The target is a GNAT family N-acetyltransferase from Methylobacteriaceae, or possibly one domain of it.

Target sequence: MDLDILDRPAALKVWHALPARFSPEHPARFASLREAIAAAGAFLADPALQPWITTAEGDLLPPVWIRTYLN

Starting minibinder: SEKEKEFLKIYLEMLEVVKDHPKLVKVVKKFGKKFAKLLSDRSKEKAKRGIDIMDEYHEELKKYAKEAPEKLGEAKRLGADLLAVIFYAQ

Predicted starting complex, target first:
């Protein structure tokens, strides 16, 4: 990961895997991708939650990517 | 390409999940086309479009939450897999 990208803004969207549960409409915004990744880590422990991150460069990071990055 | 092959595999699984529910088949086909357009999207708006398409998909699926709840769980999971294929560069 380019360190410059980690310092750029990002957004965290969490979708629910459960059939009757649906997410809030708007993503949470973070000043940095670092912060978004750290916040997303809290959701990975719950299999009903699917955290996704949008980057300033237009990429979308799925839960499996976030889990791999956090090790 | 490998991305297009994996996209098609997941899309066909989505259709299989809903095959006996004609209205959900229409939903999966509609959103499959929307997701497929993202495969060639090179703009910086690609991620926002992906989020918006997934939100619209969940809103449409919500209409069937009482009559077909087991199909919705699978359809949501496969939709997430489809989005991951579009964006996950490995």

All structures and binding effects described here are computed predictions, and none is an experimental measurement.

## D55V

On binder helix 3, D55 forms a salt bridge with target K13 and a hydrogen bond to target W15. What does the swap D55V do?

Computed binding goes down sharply, and the candidate has no reliable placement on the target. Valine can make neither polar interaction, which probably accounts for the loss. The starting design remains the parent sequence, on which the next swap is made.

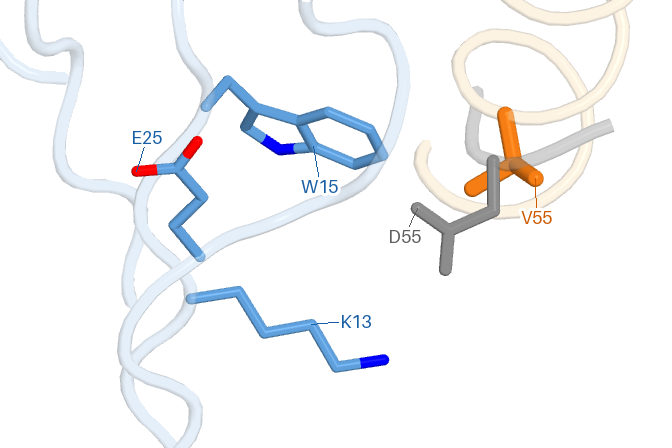
D55V beside target K13, W15 and E25, with the old side chain in gray, the new one in orange and target residues in blue. Throughout, dashed lines are the polar contacts of just the one model drawn; the text counts only contacts that most of the models share.

## A84T

A84, on binder helix 4, rests against target P62. How does a slightly larger side chain fare here, in A84T?

This candidate is a far better predicted binder and becomes the parent sequence. T84 still meets P62. Elsewhere, binder A47 gains target L60 and binder Y88 gains target V64, while binder H58 loses target F22. Threonine may settle the binder into a slightly different fit, though its own contacts do not explain so large a gain.

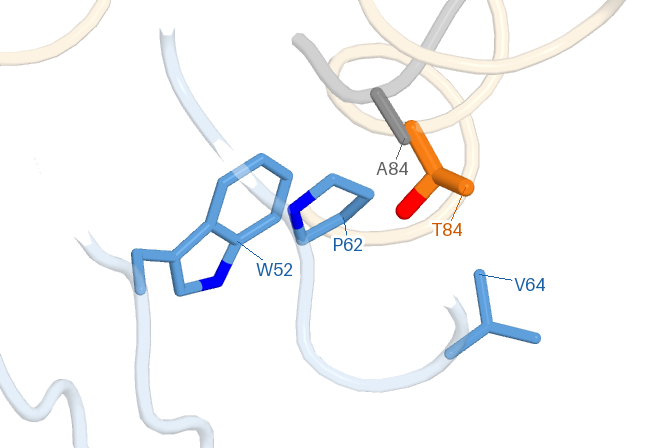
A84T with target W52, P62 and V64.

## D55L

Leucine resembles aspartate in shape but is nonpolar. What follows from D55L, at the binder position that bonds with target K13 and W15?

The modelled interface deteriorates badly, and no binding arrangement is predicted with confidence. A similar outline apparently cannot replace a carboxylate that both pairs with lysine and accepts a hydrogen bond.

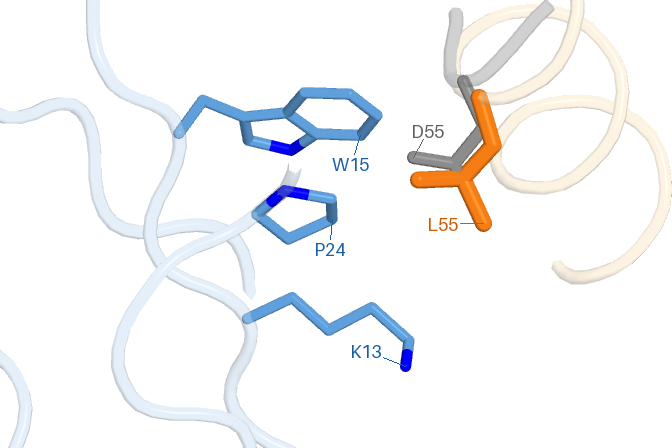
D55L near target K13, W15 and P24.

## H58N

In the parent sequence, H58 on helix 3 lies against target W15. What happens when H58N trades its ring for a small amide?

Computed binding goes down. N58 only grazes target W15 and F22, and binder L72 loses its contact with target P19. The histidine ring likely offers reach and a flat face toward the tryptophan that asparagine cannot match.

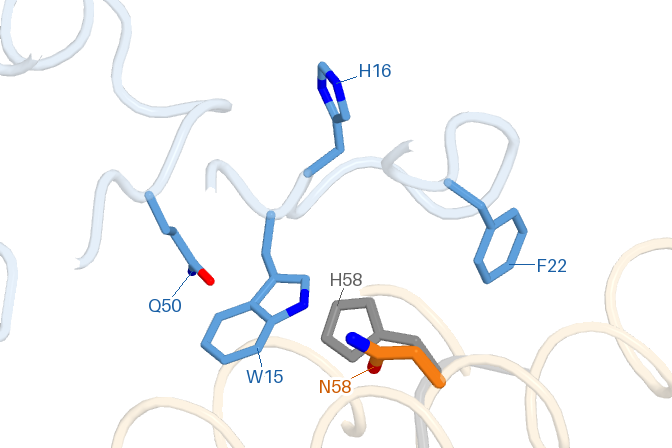
H58N among target W15, H16, F22 and Q50.

## M54F

M54, also on binder helix 3, touches the same target W15. How does M54F turn out, offering that tryptophan an aromatic neighbour?

The result is a much poorer predicted binder, with no dependable docked structure. One possible reason is that methionine can bend around W15, whereas a rigid phenyl ring needs room that this spot lacks.

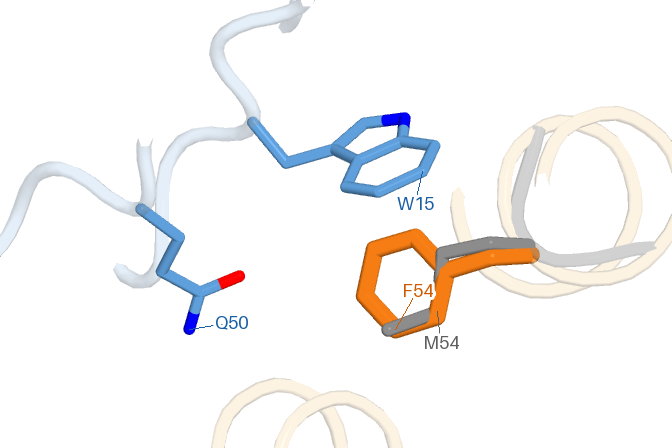
M54F laid onto the earlier design's pose, with target W15 and Q50.

## D55W

Suppose the binder's D55, with its salt bridge to target K13 and hydrogen bond to target W15, takes the largest side chain of all. Where does D55W leave the interface?

Computed binding goes down a long way. W55 does lie against both K13 and W15, but the two polar bonds are gone. Touching the same partners seems to be a poor substitute for complementing their chemistry.

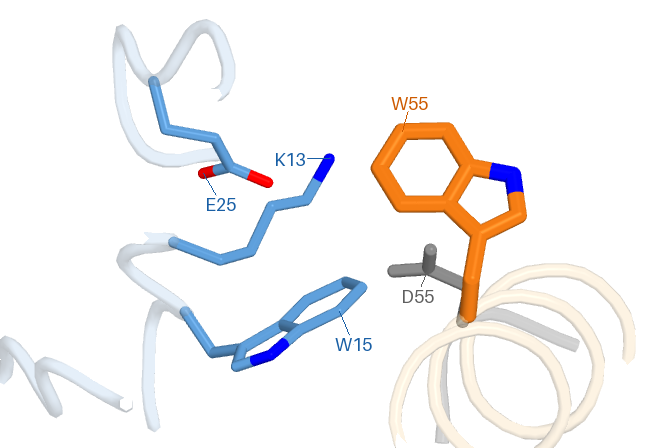
D55W alongside target K13, W15 and E25.

## L83K

L83, on binder helix 4, nestles against target W15, W52 and L60. What is the effect of a long, charged side chain, as in L83K?

The modelled interface deteriorates severely, leaving the binder's position uncertain. These three target residues form a hydrophobic patch, and burying a lysine's charge there probably costs it the surrounding water with little in return.

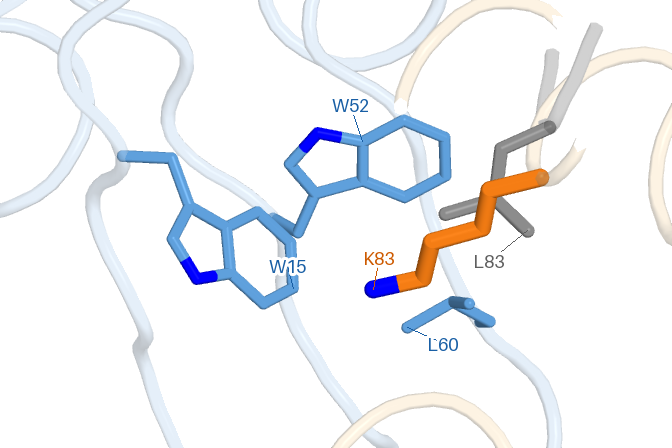
L83K facing target W15, W52 and L60.

## I51A

On helix 3 of the parent sequence, I51 contacts target K13, W15 and L60. Does trimming it to a methyl group with I51A matter?

It does: the candidate is a poorer predicted binder. A51 reaches only W15, and although binder D55 now also presses against that tryptophan, the contacts from position 51 to K13 and L60 are lost. Alanine presumably leaves empty the space that isoleucine fills.

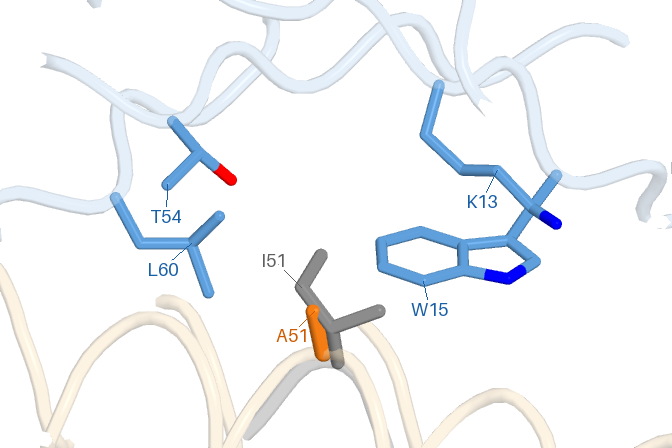
I51A with target K13, W15, T54 and L60.

## I51W

What about the opposite direction, with I51W enlarging the binder residue that meets target K13, W15 and L60?

Here too, computed binding goes down. W51 keeps those partners and adds target A11, L12, P27 and T54, so a wider spread of contacts need not mean a better fit. Taken with the alanine result, this suggests a space suited to a medium-sized hydrophobic side chain.

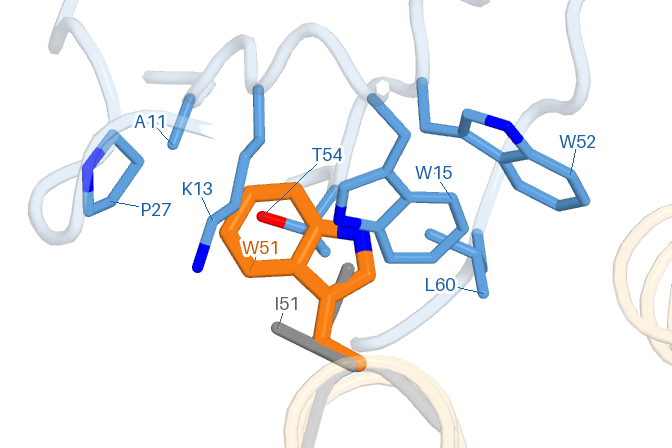
I51W amid target residues including A11, K13, W15, P27, T54 and L60.

## K44H

K44 sits in a binder loop and only brushes target G58. What should we expect from K44H?

The candidate is a far poorer predicted binder. H44 makes no consistent contact with the target, and since the lysine hardly makes one either, the contacts do not explain a drop of this size.

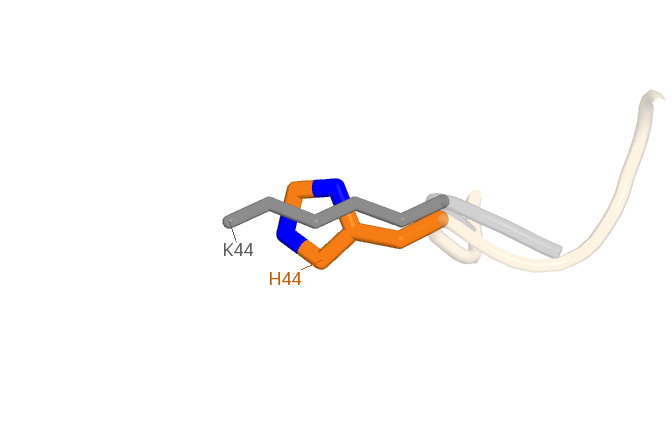
K44H, with no target residue close enough to be drawn.

## L72V

L72, on binder helix 4, leans on target P19. How does the interface respond when L72V shortens it by one carbon?

The modelled interface improves, and L72V joins A84T in the parent sequence. V72 keeps the contact with P19, while binder A47 loses target L60. The more compact valine may sit more comfortably against the proline ring, but the contacts give no clear reason.

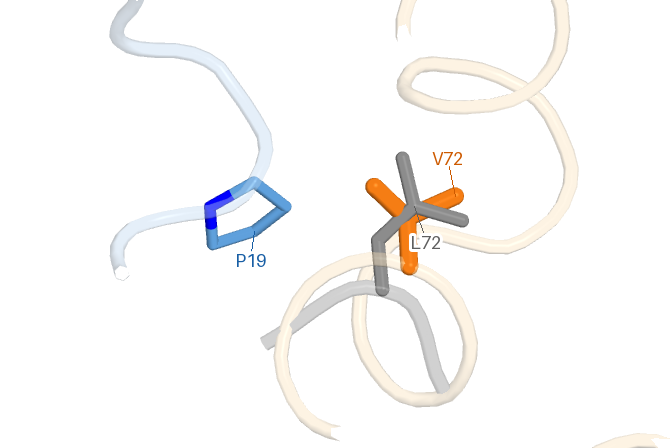
L72V next to target P19.

## L83N

In this new parent sequence, L83 still touches target W15, W52 and L60. What comes of L83N, which is polar but uncharged?

Computed binding goes down. N83 retains only W52, although binder A47 picks up target D59 and L60. A small amide probably covers the hydrophobic patch less well than leucine does.

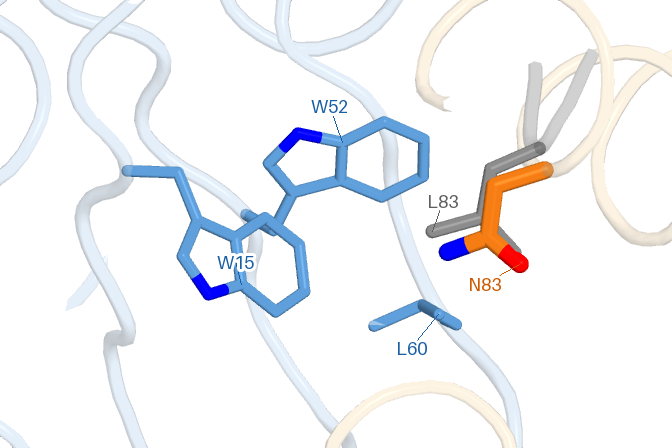
L83N beside target W15, W52 and L60.

## D55Y

Tyrosine carries a hydroxyl that can form hydrogen bonds. How does D55Y compare with the binder aspartate that engages target K13 and W15?

It gives a much poorer predicted binder, for which no convincing complex emerges. The hydroxyl is neutral and sits at the far end of a bulky ring. As with valine, leucine and tryptophan, the likely problem is the loss of a short, negatively charged partner for K13.

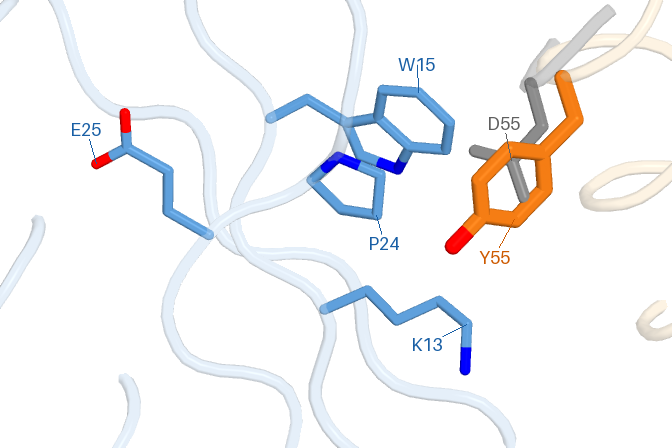
D55Y with target K13, W15, P24 and E25.

## L83F

The swap L83F keeps the binder hydrophobic where leucine meets target W15, W52 and L60. What does an aromatic ring do among those tryptophans?

The modelled interface deteriorates greatly. F83 touches the same residues, but binder T84 loses target P62 and binder Y88 loses target V64. The larger ring may push the end of helix 4 away from the target, so that the cost appears at neighbouring positions.

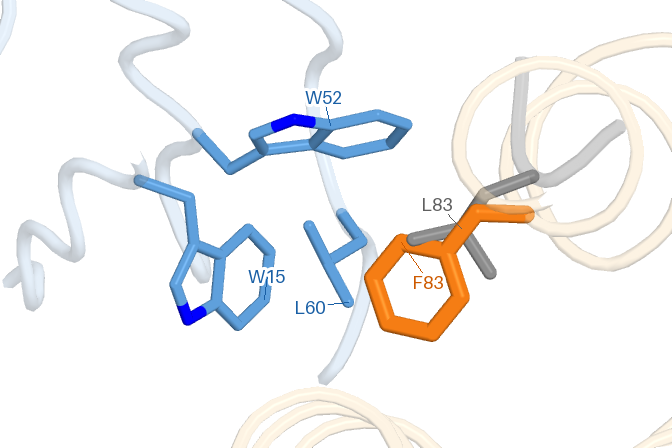
L83F against target W15, W52 and L60.

## K44E

Back in the binder loop, K44 has only its glancing contact with target G58. Does reversing the charge with K44E make a difference?

Computed binding is essentially unchanged, and the parent sequence keeps its lysine. E44 has no lasting contact with the target. A positive charge thus seems unnecessary here, so losing it is unlikely to explain the histidine result.

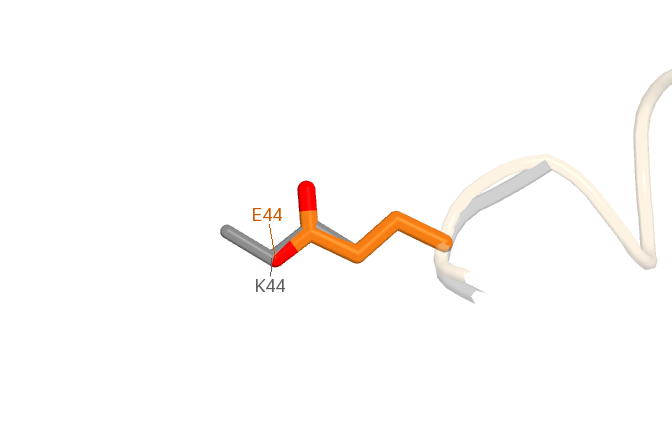
K44E, with no target residue near enough to appear.

## L83W

And if the binder's L83 becomes tryptophan? L83W puts an indole at the position that contacts target W15, W52 and L60.

Computed binding goes down steeply, and the candidate cannot be placed on the target with any certainty. Crowding is a plausible cause, as with phenylalanine. Together, the swaps at this position suggest that it needs both leucine's nonpolar character and its moderate size.

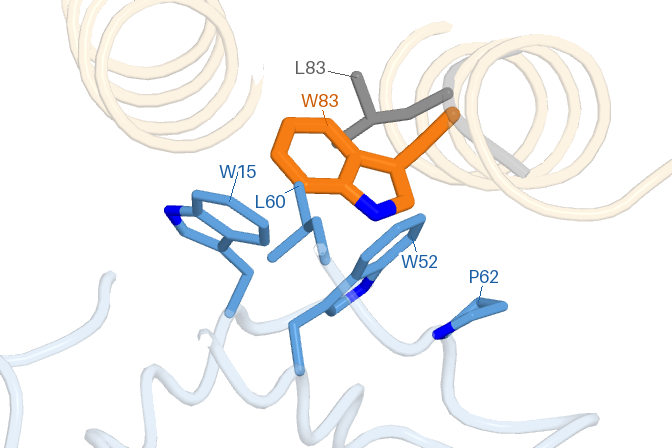
L83W laid onto the earlier design's pose, with target W15, W52, L60 and P62.

## A80F

A80, one turn from L83 on binder helix 4, scarcely reaches target Q50 and W52. What does a phenyl ring do here, in A80F?

The modelled interface improves, and the swap is kept. F80 lies against target W15, A17, Q50 and W52. Binder A47 also gains contacts with target D59 and L60, plus a hydrogen bond between its backbone and that of target G58. The ring probably fills space beside the two tryptophans that alanine leaves open.

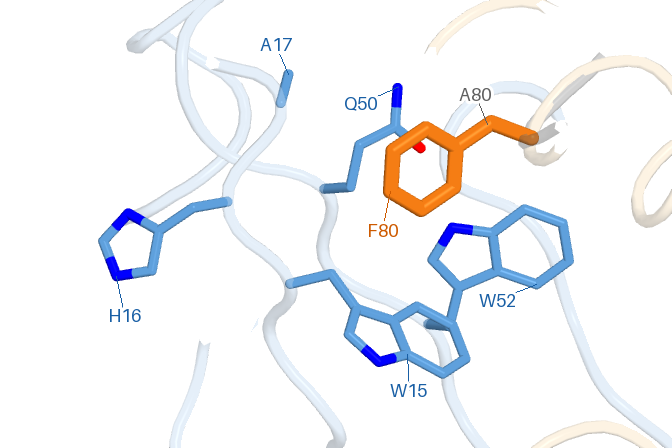
A80F among target W15, H16, A17, Q50 and W52.

## What the predictions favor

The best candidate overall carries L72V, A80F and A84T, and is a far better predicted binder than the starting design, with a confidently modelled interface.

Final sequence: SEKEKEFLKIYLEMLEVVKDHPKLVKVVKKFGKKFAKLLSDRSKEKAKRGIDIMDEYHEELKKYAKEAPEKVGEAKRLGFDLLTVIFYAQ

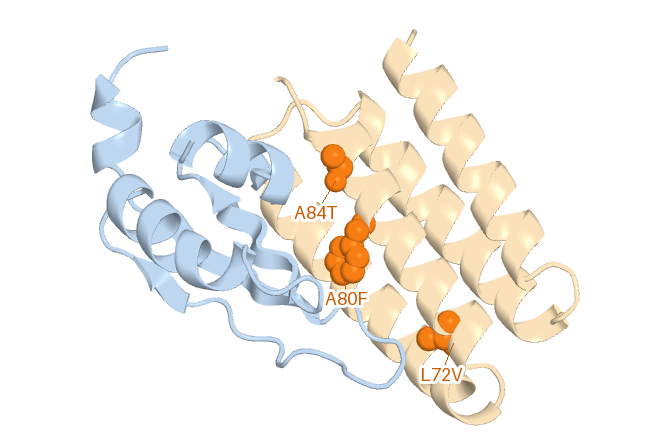
The whole final complex, with the target in pale blue, the binder in pale orange and the side chains that differ from the start as orange spheres.

The predictions favor a binder whose helices 3 and 4 surround target W15 and cover nearby W52 and L60. On helix 3, they favor aspartate at 55 to bond with target K13 and W15, a medium-sized isoleucine at 51, a flexible methionine at 54 and the histidine ring at 58. On helix 4, they favor leucine at 83 on the hydrophobic patch and phenylalanine at 80 beside it. Small branched residues do well on either side, with valine at 72 against target P19 and threonine at 84 against target P62.

Other contacts in the final model are untested by any swap. Binder K76 forms hydrogen bonds to the backbone of target H16, L18 and R21, binder A47 sits against the strand around target G58, and binder F87 and Y88 between them cover target L60, P62, V64 and W65.

The predictions disfavor nonpolar or aromatic replacements for binder D55, polar, charged or aromatic residues at 83, a much smaller or larger side chain at 51, phenylalanine at 54 and asparagine at 58. Histidine at 44 is also disfavored, for reasons that remain unclear. Aromatic bulk raises computed binding at 80, where a small residue appears to leave room, and lowers it at 51, 54 and 83, where the existing side chains already meet the target.